The target is a 2OG-Fe dioxygenase family protein from Paenibacillus mucilaginosus. The site is a stretch of largely hydrophobic beta strands, bordered by loops that carry charged residues.

Target sequence: MVRRHVRPPRAGERLGHQDHQYRILAKPQEAGLPTPEGIHRDGTTFILTFLIERCSIEGGETGIYSLNREPIGRLTLAEPMDCIIGDDRRTMHGVTPVTLRPGAESGYRDVLIAAFTKIPRGND

The binder is a 124-residue nanobody, starting as: QVKLEESGGGLVQAGGSLRLSCAASERLFDGDAMAWFRQAPGAEREFVAVIFNFIDMPYYADSVKGRFTISRDNAKVTVYLQMNNLKREDTAVYFCAVTKGYYVSTREKYYAYWGQGTQVTVSS

The predicted pose of the binder on its target:
């Protein structure tokens, strides 16, 4: 996994947040594991996952599940800036392994992950 | 089933401003997003702007950045599109749309609910 720093979303937000860019590598005979812990919750309020790029890979499908582990949806981020919203209070999520396309010698999935923790509002 | 109703369209001079509104028939969840698309005569429907429901984080098509502003009123389940410095090429039917299920995209196929559209015509 290669980590890069990306500029966070701009002002107007009432949430504390952190952004990290991740590259998950796929190699011959070694799948990349975007969520090695499987289906999980991250302990934040919301997690945004933006696709930056897919290169020479298959897989990397996001599953979204209820807290009872019932499937809500499955989506593969396909185009740059497609985004999946993780509502960590109400859902769990996991991403399938990424594997090389036939004939490729290396590949990767790059995403920006923005995690937001809700801060109590003073003026509701 | 979410119903969406656009309003605020009309005829406006080039360089002028117009504000569109879209009211949803029910409260949207934090995992939802509302967007504007537009369709010029003889063209495919194209993305204009989207805003996440849980956070004020807008995203725009390049053709409207700096001129259009998307915003929302959580108490009324309404999204707005403020259109400034309008150009002849902004003439189109503008549609409000909602994606549900924790996915946001610039591609129309991921939006589950659509309004009927409101005409915006920009004269020379």
């Amino acid at each position: 996994m290669v980590r890069r720093h990306v500029r966070p979303p701009r002002a107007g937000e009432r949430l504390g947040h952190q952004d990290h860019q991740y590259r998950i590598l796929a190699k011959p005979q070694e799948a990349g594991l975007p969520t090695p812990e499987g289906i999980h919750r991250d302990g934040t309020t919301f997690i945004l996952t933006f696709l930056i790029e897919r290169c020479s890979i298959e897989g990397g499908e996001t599953g979204i599940y209820s807290l009872n582990r019932e499937p809500i949806g499955r989506l593969t981020l396909a185009e740059p800036m497609d985004c999946i919203i993780g509502d960590d209070r109400r859902t769990m999520h996991g991403v399938t392994p990424v594997t090389l396309r036939p004939g490729a010698e290396s590949g990767y999935r790059d995403v920006l992950i923005a995690a937001f923790t809700k801060i109590p509002r003073g003026n509701d | 089933q979410v119903k969406l109703e656009e309003s605020g369209g009309g005829l406006v001079q080039a360089g002028g401003s117009l504000r569109l509104s879209c009211a949803a028939s029910e409260r949207l969840f934090d995992g939802d997003a509302m967007a504007w698309f537009r369709q010029a005569p003889g063209a495919e429907r194209e993305f204009v702007a989207v805003i996440f429901n849980f956070i004020d984080m807008p995203y725009y098509a390049d053709s409207v950045k700096g001129r259009f502003t998307i915003s929302r009123d959580n108490a009324k389940v309404t999204v707005y599109l403020q259109m400034n410095n309008l150009k002849r090429e902004d003439t189109a039917v503008y549609f409000c749309a909602v994606t549900k299920g924790y996915y946001v995209s610039t591609r129309e196929k991921y939006y589950a609910y659509w309004g009927q559209g409101t005409q915006v015509t920009v004269s020379s």

All structures and outcomes here are computed, so a binding verdict describes a predicted interface with no experiment behind it. Residues are numbered sequentially along each chain, not by an antibody scheme. Each mutant is made from the best design so far, called the template, and compared with it.

## Mutant 1: S105L

Problem: Ser105, in the binder's CDR3 loop, hydrogen-bonds to target Asp82. Is S105L likely to make the binder stickier?

Solution: No, predicted binding is about unchanged, and the template stays. Leucine rests against target Leu75, Asp82 and Cys83, but binder positions 103 and 105 lose their hydrogen bonds to Asp82. Binder contacts with target Arg89 and Ile85 also go, so gains and losses may cancel.

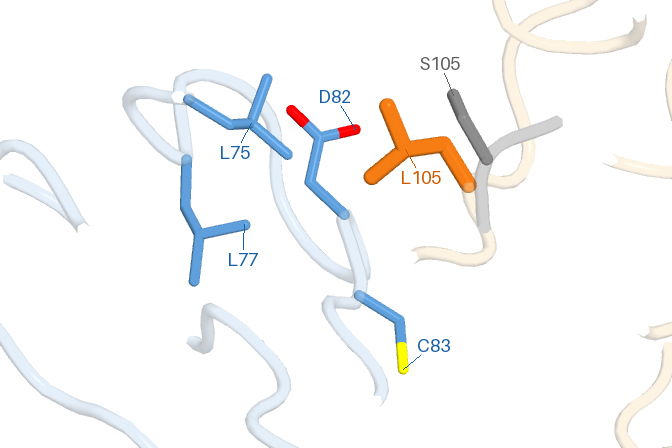
S105L beside target Leu75, Leu77, Asp82 and Cys83, with the old side chain gray, the new one orange and target residues blue. Each close-up shows one of several predicted models, with close polar atoms joined by dashes; the discussion ignores those that don't recur across predictions.

## Mutant 2: M57F

Problem: Met57, in CDR2, touches target Phe50. How would you describe the impact of M57F?

Solution: Negligible, the prediction says. The ring reaches target Leu48 as well as Phe50, but the added contact brings no clear benefit, and methionine stays.

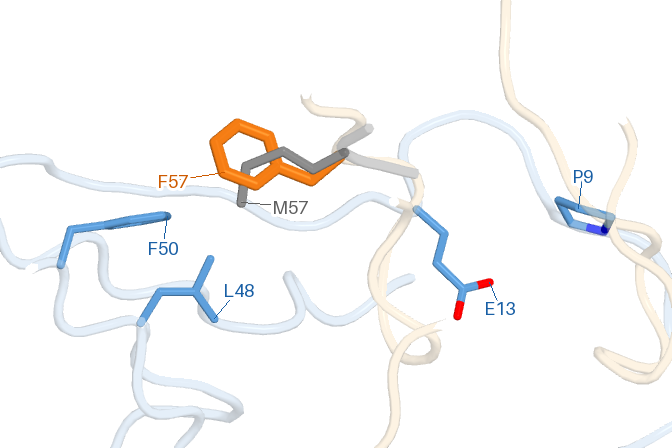
M57F with target Pro9, Glu13, Leu48 and Phe50.

## Mutant 3: F54W and T106G

Problem: Binder Phe54 sits against target Phe46, Leu48, Ile85 and Phe116, while binder Thr106 grazes target Asp82. Does the F54W, T106G mutant outperform the template?

Solution: No, it is predicted to underperform, and no reliable bound arrangement emerges. Tryptophan may be too bulky, or glycine may loosen CDR3, but the effects cannot be separated. Neither is kept.

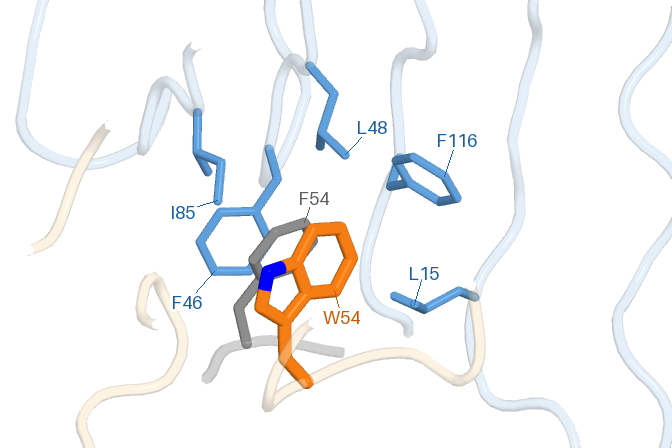
F54W with target Leu15, Phe46, Leu48, Ile85 and Phe116.

## Mutant 4: F52L and I55L

Problem: Binder Phe52 contacts target Leu48, Phe50, Cys83 and Ile85, and binder Ile55 meets target Leu15 and Phe116. Do F52L and I55L cost us anything?

Solution: Yes, predicted binding suffers, and both are dropped. The binder cannot be placed with confidence. Both mutations preserve hydrophobicity, which suggests that shape matters too, though either could be responsible.

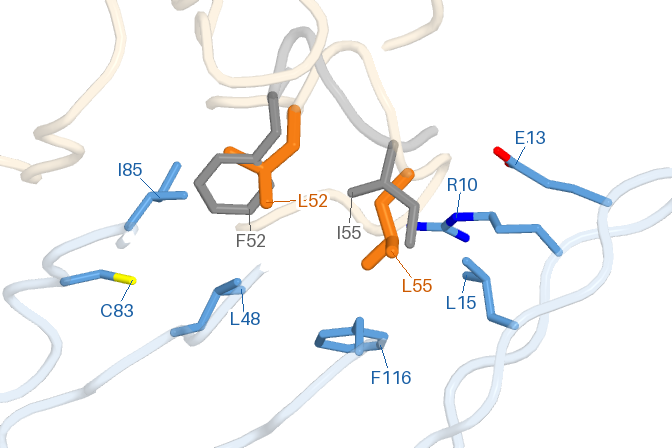
F52L and I55L with target residues including Leu15, Leu48, Cys83, Ile85 and Phe116.

## Mutant 5: P58A

Problem: Pro58, in CDR2, has no lasting contact with the target. Would switching to P58A improve our hit?

Solution: Yes, a predicted improvement, and this becomes the template. Alanine makes no lasting contact either, but binder Tyr59 gains a hydrogen bond to the backbone of target Met81, while binder Tyr102 stops packing against target Ile85. Removing proline's backbone constraint may let neighboring residues settle better.

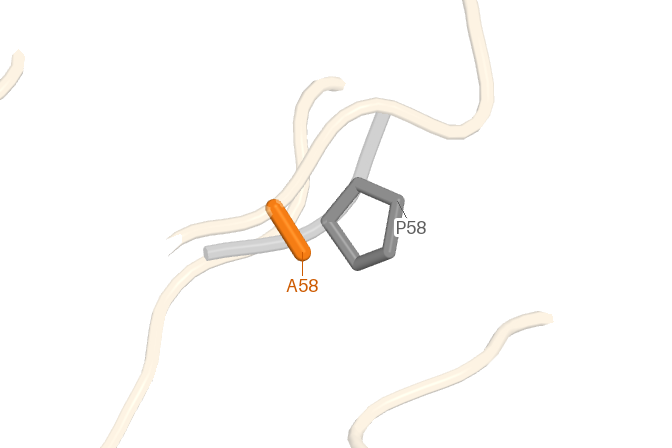
P58A, with no target residue close enough to draw.

## Mutant 6: A58E

Problem: Binder Ala58 has no steady partner on the target. Is A58E harmful or helpful to the complex?

Solution: Neither; it is modelled as roughly neutral, so alanine stays. Glutamate forms a salt bridge with target Arg7, which perhaps only repays the cost of taking water away from the charges.

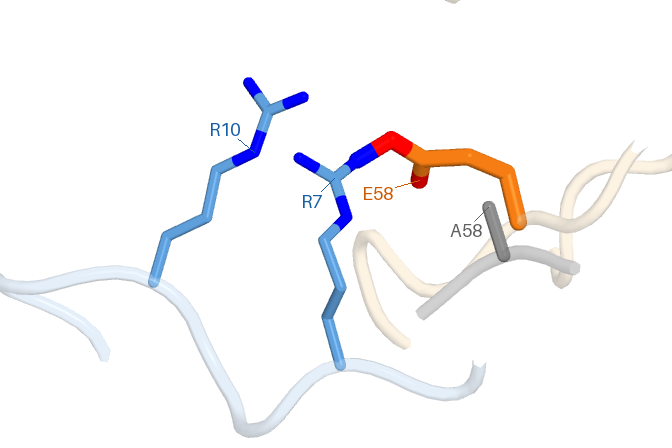
A58E with target Arg7 and Arg10.

## Mutant 7: I55V

Problem: Binder Ile55 leans on target Leu15 and Phe116. Is I55V likely to make the binder stickier?

Solution: No, expected binding is about the same, and the template stands. The shorter valine only brushes target Arg7, Leu15 and Phe116, while binder Tyr102 regains its packing against target Ile85, possibly compensating.

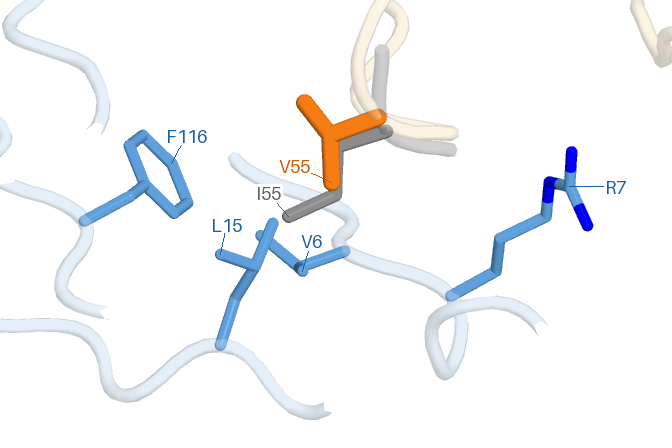
I55V with target Val6, Arg7, Leu15 and Phe116.

## Mutant 8: M57L

Problem: In this template, binder Met57 lies against target Leu48 and Phe116. What is the impact of M57L?

Solution: Most likely negligible, by the prediction, and it is not kept. Leucine touches target Val6 instead, suggesting that this position accepts different hydrophobic contacts.

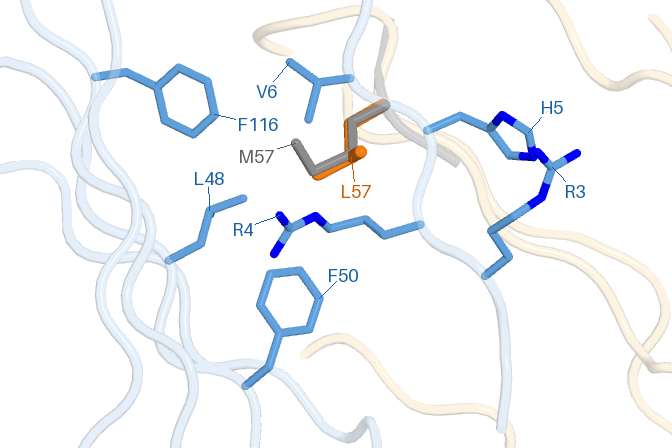
M57L with target residues including Val6, Leu48, Phe50 and Phe116.

## Mutant 9: I55V and M57L

Problem: Binder Ile55 and Met57 share target Phe116, and also touch target Leu15 and Leu48, respectively. Does combining I55V and M57L outperform the template?

Solution: No, they are predicted to perform alike, so the template stays. Valine holds target Leu15 and Phe116, leucine skims target Leu48 and Phe50, and binder Tyr102 again packs against target Ile85. The interface seems to absorb these small changes.

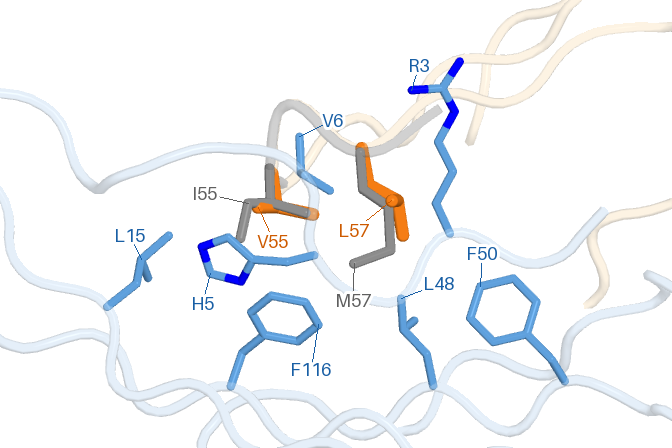
M57L and I55V with target residues including Leu15, Leu48, Phe50 and Phe116.

## Mutant 10: D56R and Y102E

Problem: Binder Asp56 forms a salt bridge with target Arg7. Binder Tyr102 touches target Ile64 and shares a backbone hydrogen bond with target Ile85. Do D56R and Y102E cost us anything?

Solution: Yes, modelled binding weakens, and both are discarded. The binder shifts, and its arginine merely grazes target Arg10 and Gly12. Glutamate keeps the backbone bond and touches target Ile85, but loses Ile64. A positive charge near target arginines could be to blame, as could a negative charge on a hydrophobic surface.

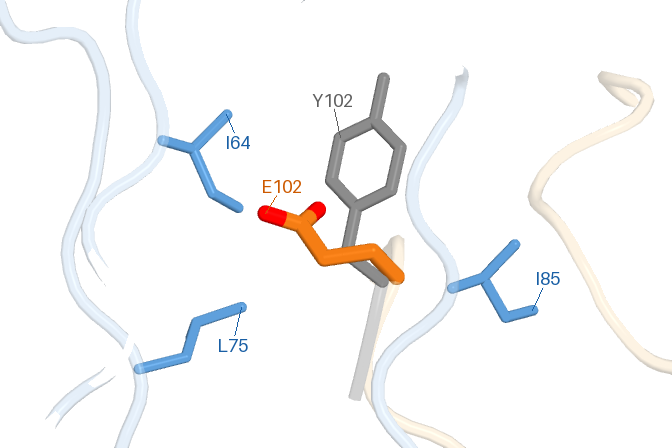
Y102E with target Ile64, Leu75 and Ile85.

## Mutant 11: D56N

Problem: Binder Asp56 pairs with target Arg7, and D56N removes its charge. Would that swap improve our hit?

Solution: No, it is a lateral change in predicted binding, and aspartate stays. Asparagine finds no steady partner, so the salt bridge appears dispensable.

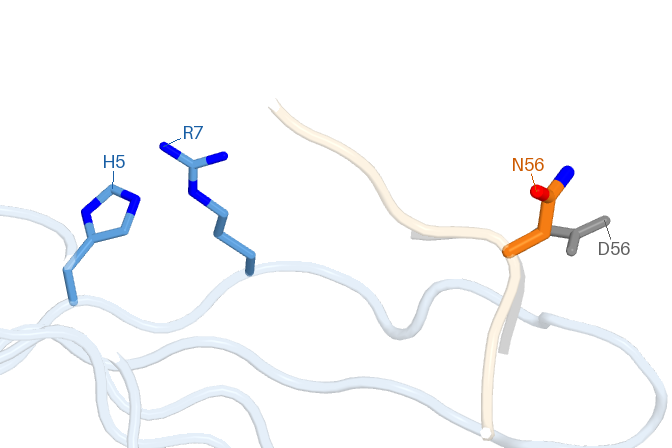
D56N with target His5 and Arg7.

## Mutant 12: I55V and T106K

Problem: Binder Ile55 contacts target Leu15 and Phe116, and binder Thr106 just reaches target Asp82. Is I55V with T106K harmful or helpful?

Solution: Helpful, as computed, and both enter the template. Valine rests on target Phe116, while lysine only brushes Asp82, so the contacts do not explain the gain. I55V alone is neutral, which points to the lysine or to the combination.

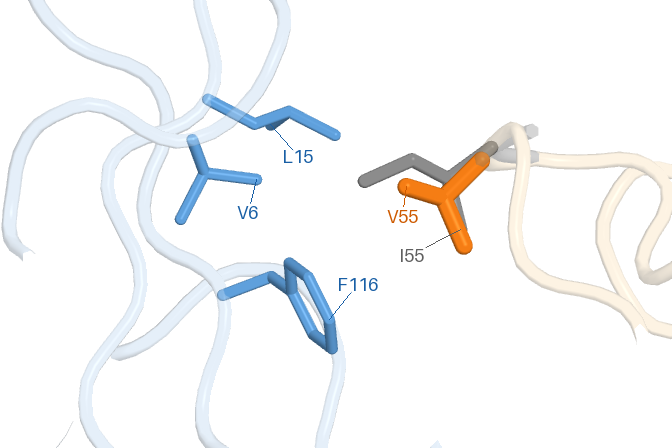
I55V with target Val6, Leu15 and Phe116.

## Mutant 13: V55H

Problem: Binder Val55 touches target Phe116. Is V55H likely to make the binder stickier?

Solution: No, it is predicted to be less sticky, and valine stays. Histidine reaches both target Leu15 and Phe116, but binder Tyr103 loses a hydrogen bond to the backbone of target Ala78. A polar ring may fit this greasy patch poorly and disturb how the binder sits.

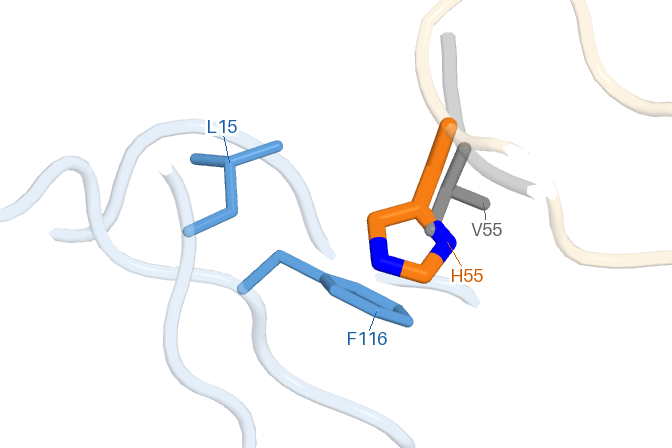
V55H with target Leu15 and Phe116.

## Mutant 14: F54M

Problem: Binder Phe54 now nestles against target Phe46, Leu48 and Phe116. How would you describe the impact of F54M?

Solution: Negligible in the prediction, so phenylalanine remains. Methionine keeps only target Phe46, and binder Met57 loses target Leu48. Binder Asp30 gains a salt bridge to target Arg89 but nears the like charge of target Asp87. A flexible hydrophobic chain seems an adequate substitute for the ring.

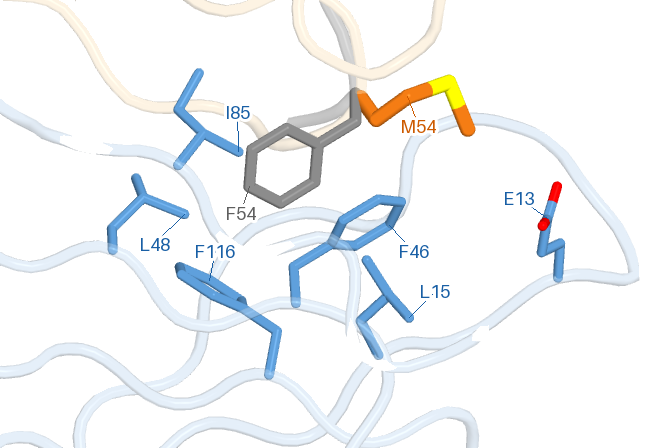
F54M with target residues including Phe46, Leu48, Ile85 and Phe116.

## Mutant 15: Y59R

Problem: Binder Tyr59 lies against target Phe50 and Met81. Does Y59R outperform the template?

Solution: No, their computed binding is alike, and tyrosine stays. Arginine gives up target Phe50 but still touches Met81 and hydrogen-bonds to its backbone, plausibly an even trade.

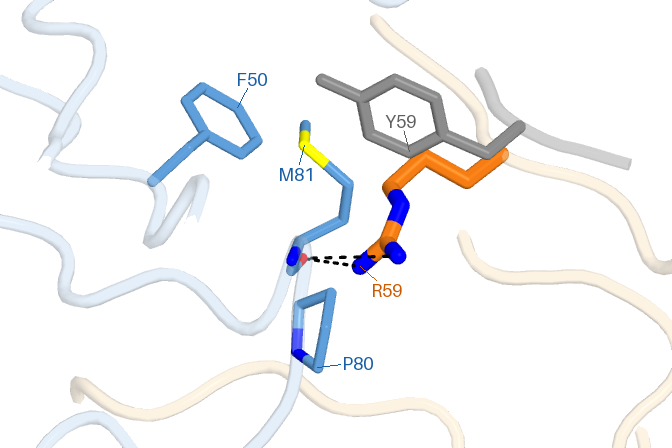
Y59R with target Phe50, Pro80 and Met81.

## Mutant 16: G31T

Problem: Gly31, in CDR1, makes only glancing contact with target Ile85. Does G31T cost us anything?

Solution: No, it gains predicted binding and joins the template. Threonine packs against target Ile85 and Asp87, binder Asp30 forms its salt bridge to target Arg89, and binder Phe54 reaches target Ile85. The side chain may fill unused space and steady the loop.

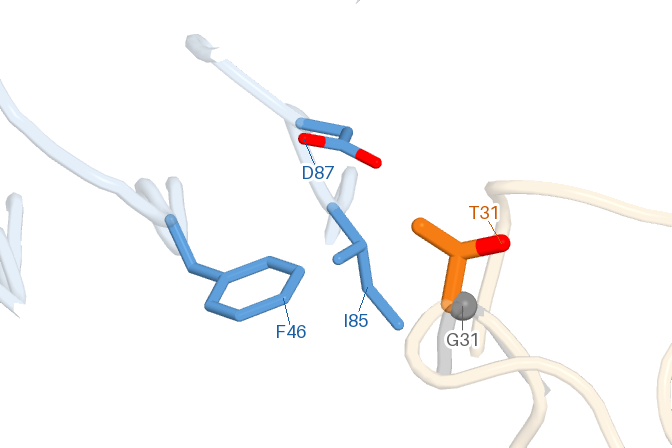
G31T with target Phe46, Ile85 and Asp87.

## Mutant 17: V55I

Problem: Binder Val55 rests on target Phe116. Would restoring isoleucine with V55I improve our hit?

Solution: No, the prediction is a sideways move, and valine stays. Isoleucine makes the same contact, which suggests that the gain in mutant 12 owes more to binder Lys106 than to Val55.

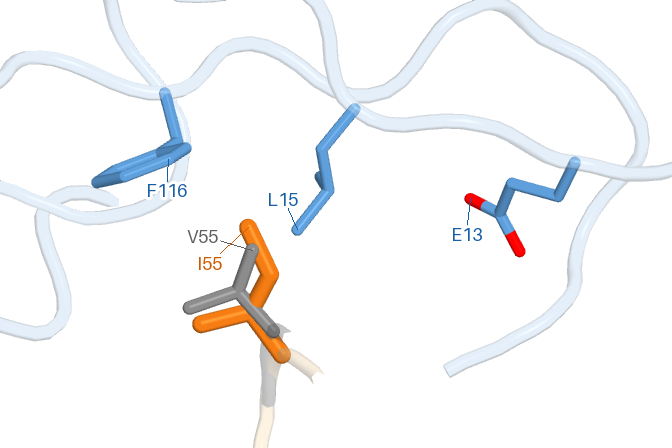
V55I with target Glu13, Leu15 and Phe116.

## Mutant 18: D56N

Problem: Binder Asp56 now lies against target Arg10 in a salt bridge. Is D56N harmful or helpful in this template?

Solution: Neither; it is predicted to be roughly neutral and is not kept. Asparagine has no lasting contact, and binder Asp30 and Thr31 lose their links to target Arg89 and Asp87, respectively. These contacts with charged residues apparently contribute little.

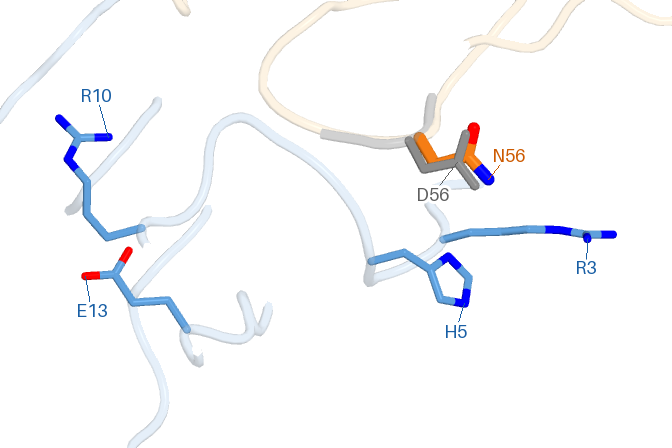
D56N with target Arg3, His5, Arg10 and Glu13.

## What the target wants

The best design carries G31T, I55V, P58A and T106K. It is predicted to be far better than the start, with moderate confidence in its modelled interface.

Final sequence: QVKLEESGGGLVQAGGSLRLSCAASERLFDTDAMAWFRQAPGAEREFVAVIFNFVDMAYYADSVKGRFTISRDNAKVTVYLQMNNLKREDTAVYFCAVTKGYYVSKREKYYAYWGQGTQVTVSS

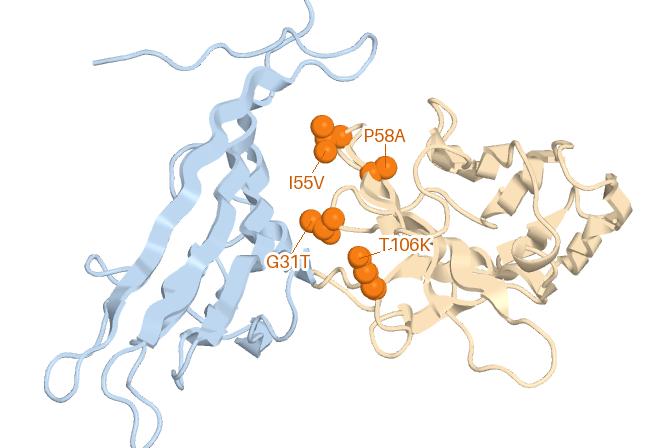
The final complex, with the target pale blue, the binder pale orange and side chains that differ from the start as orange spheres.

The predictions favor a hydrophobic CDR2, where Phe52, Phe54, Val55 and Met57 cover the surface around target Phe46, Leu48, Phe50, Ile85 and Phe116. On the binder, position 54 also accepts methionine, 55 isoleucine, and 57 leucine or phenylalanine. Either tyrosine or arginine at 59 can engage target Met81.

CDR3 supplies a hydrogen-bonded edge. Binder Tyr102 and Val104 pair backbone to backbone with target Ile85 and Cys83, and binder Tyr103 and Ser105 bond to target Asp82. The ring of binder Tyr103 also lies against target Leu75, Leu77 and Ile84.

Around this core, the predictions favor a binder with threonine over glycine at 31, alanine over proline at 58, and probably lysine at 106, while salt bridges from 56 or 58 make little difference. They argue against histidine at 55, and against F54W with T106G, F52L with I55L, and D56R with Y102E, each tested only as a pair.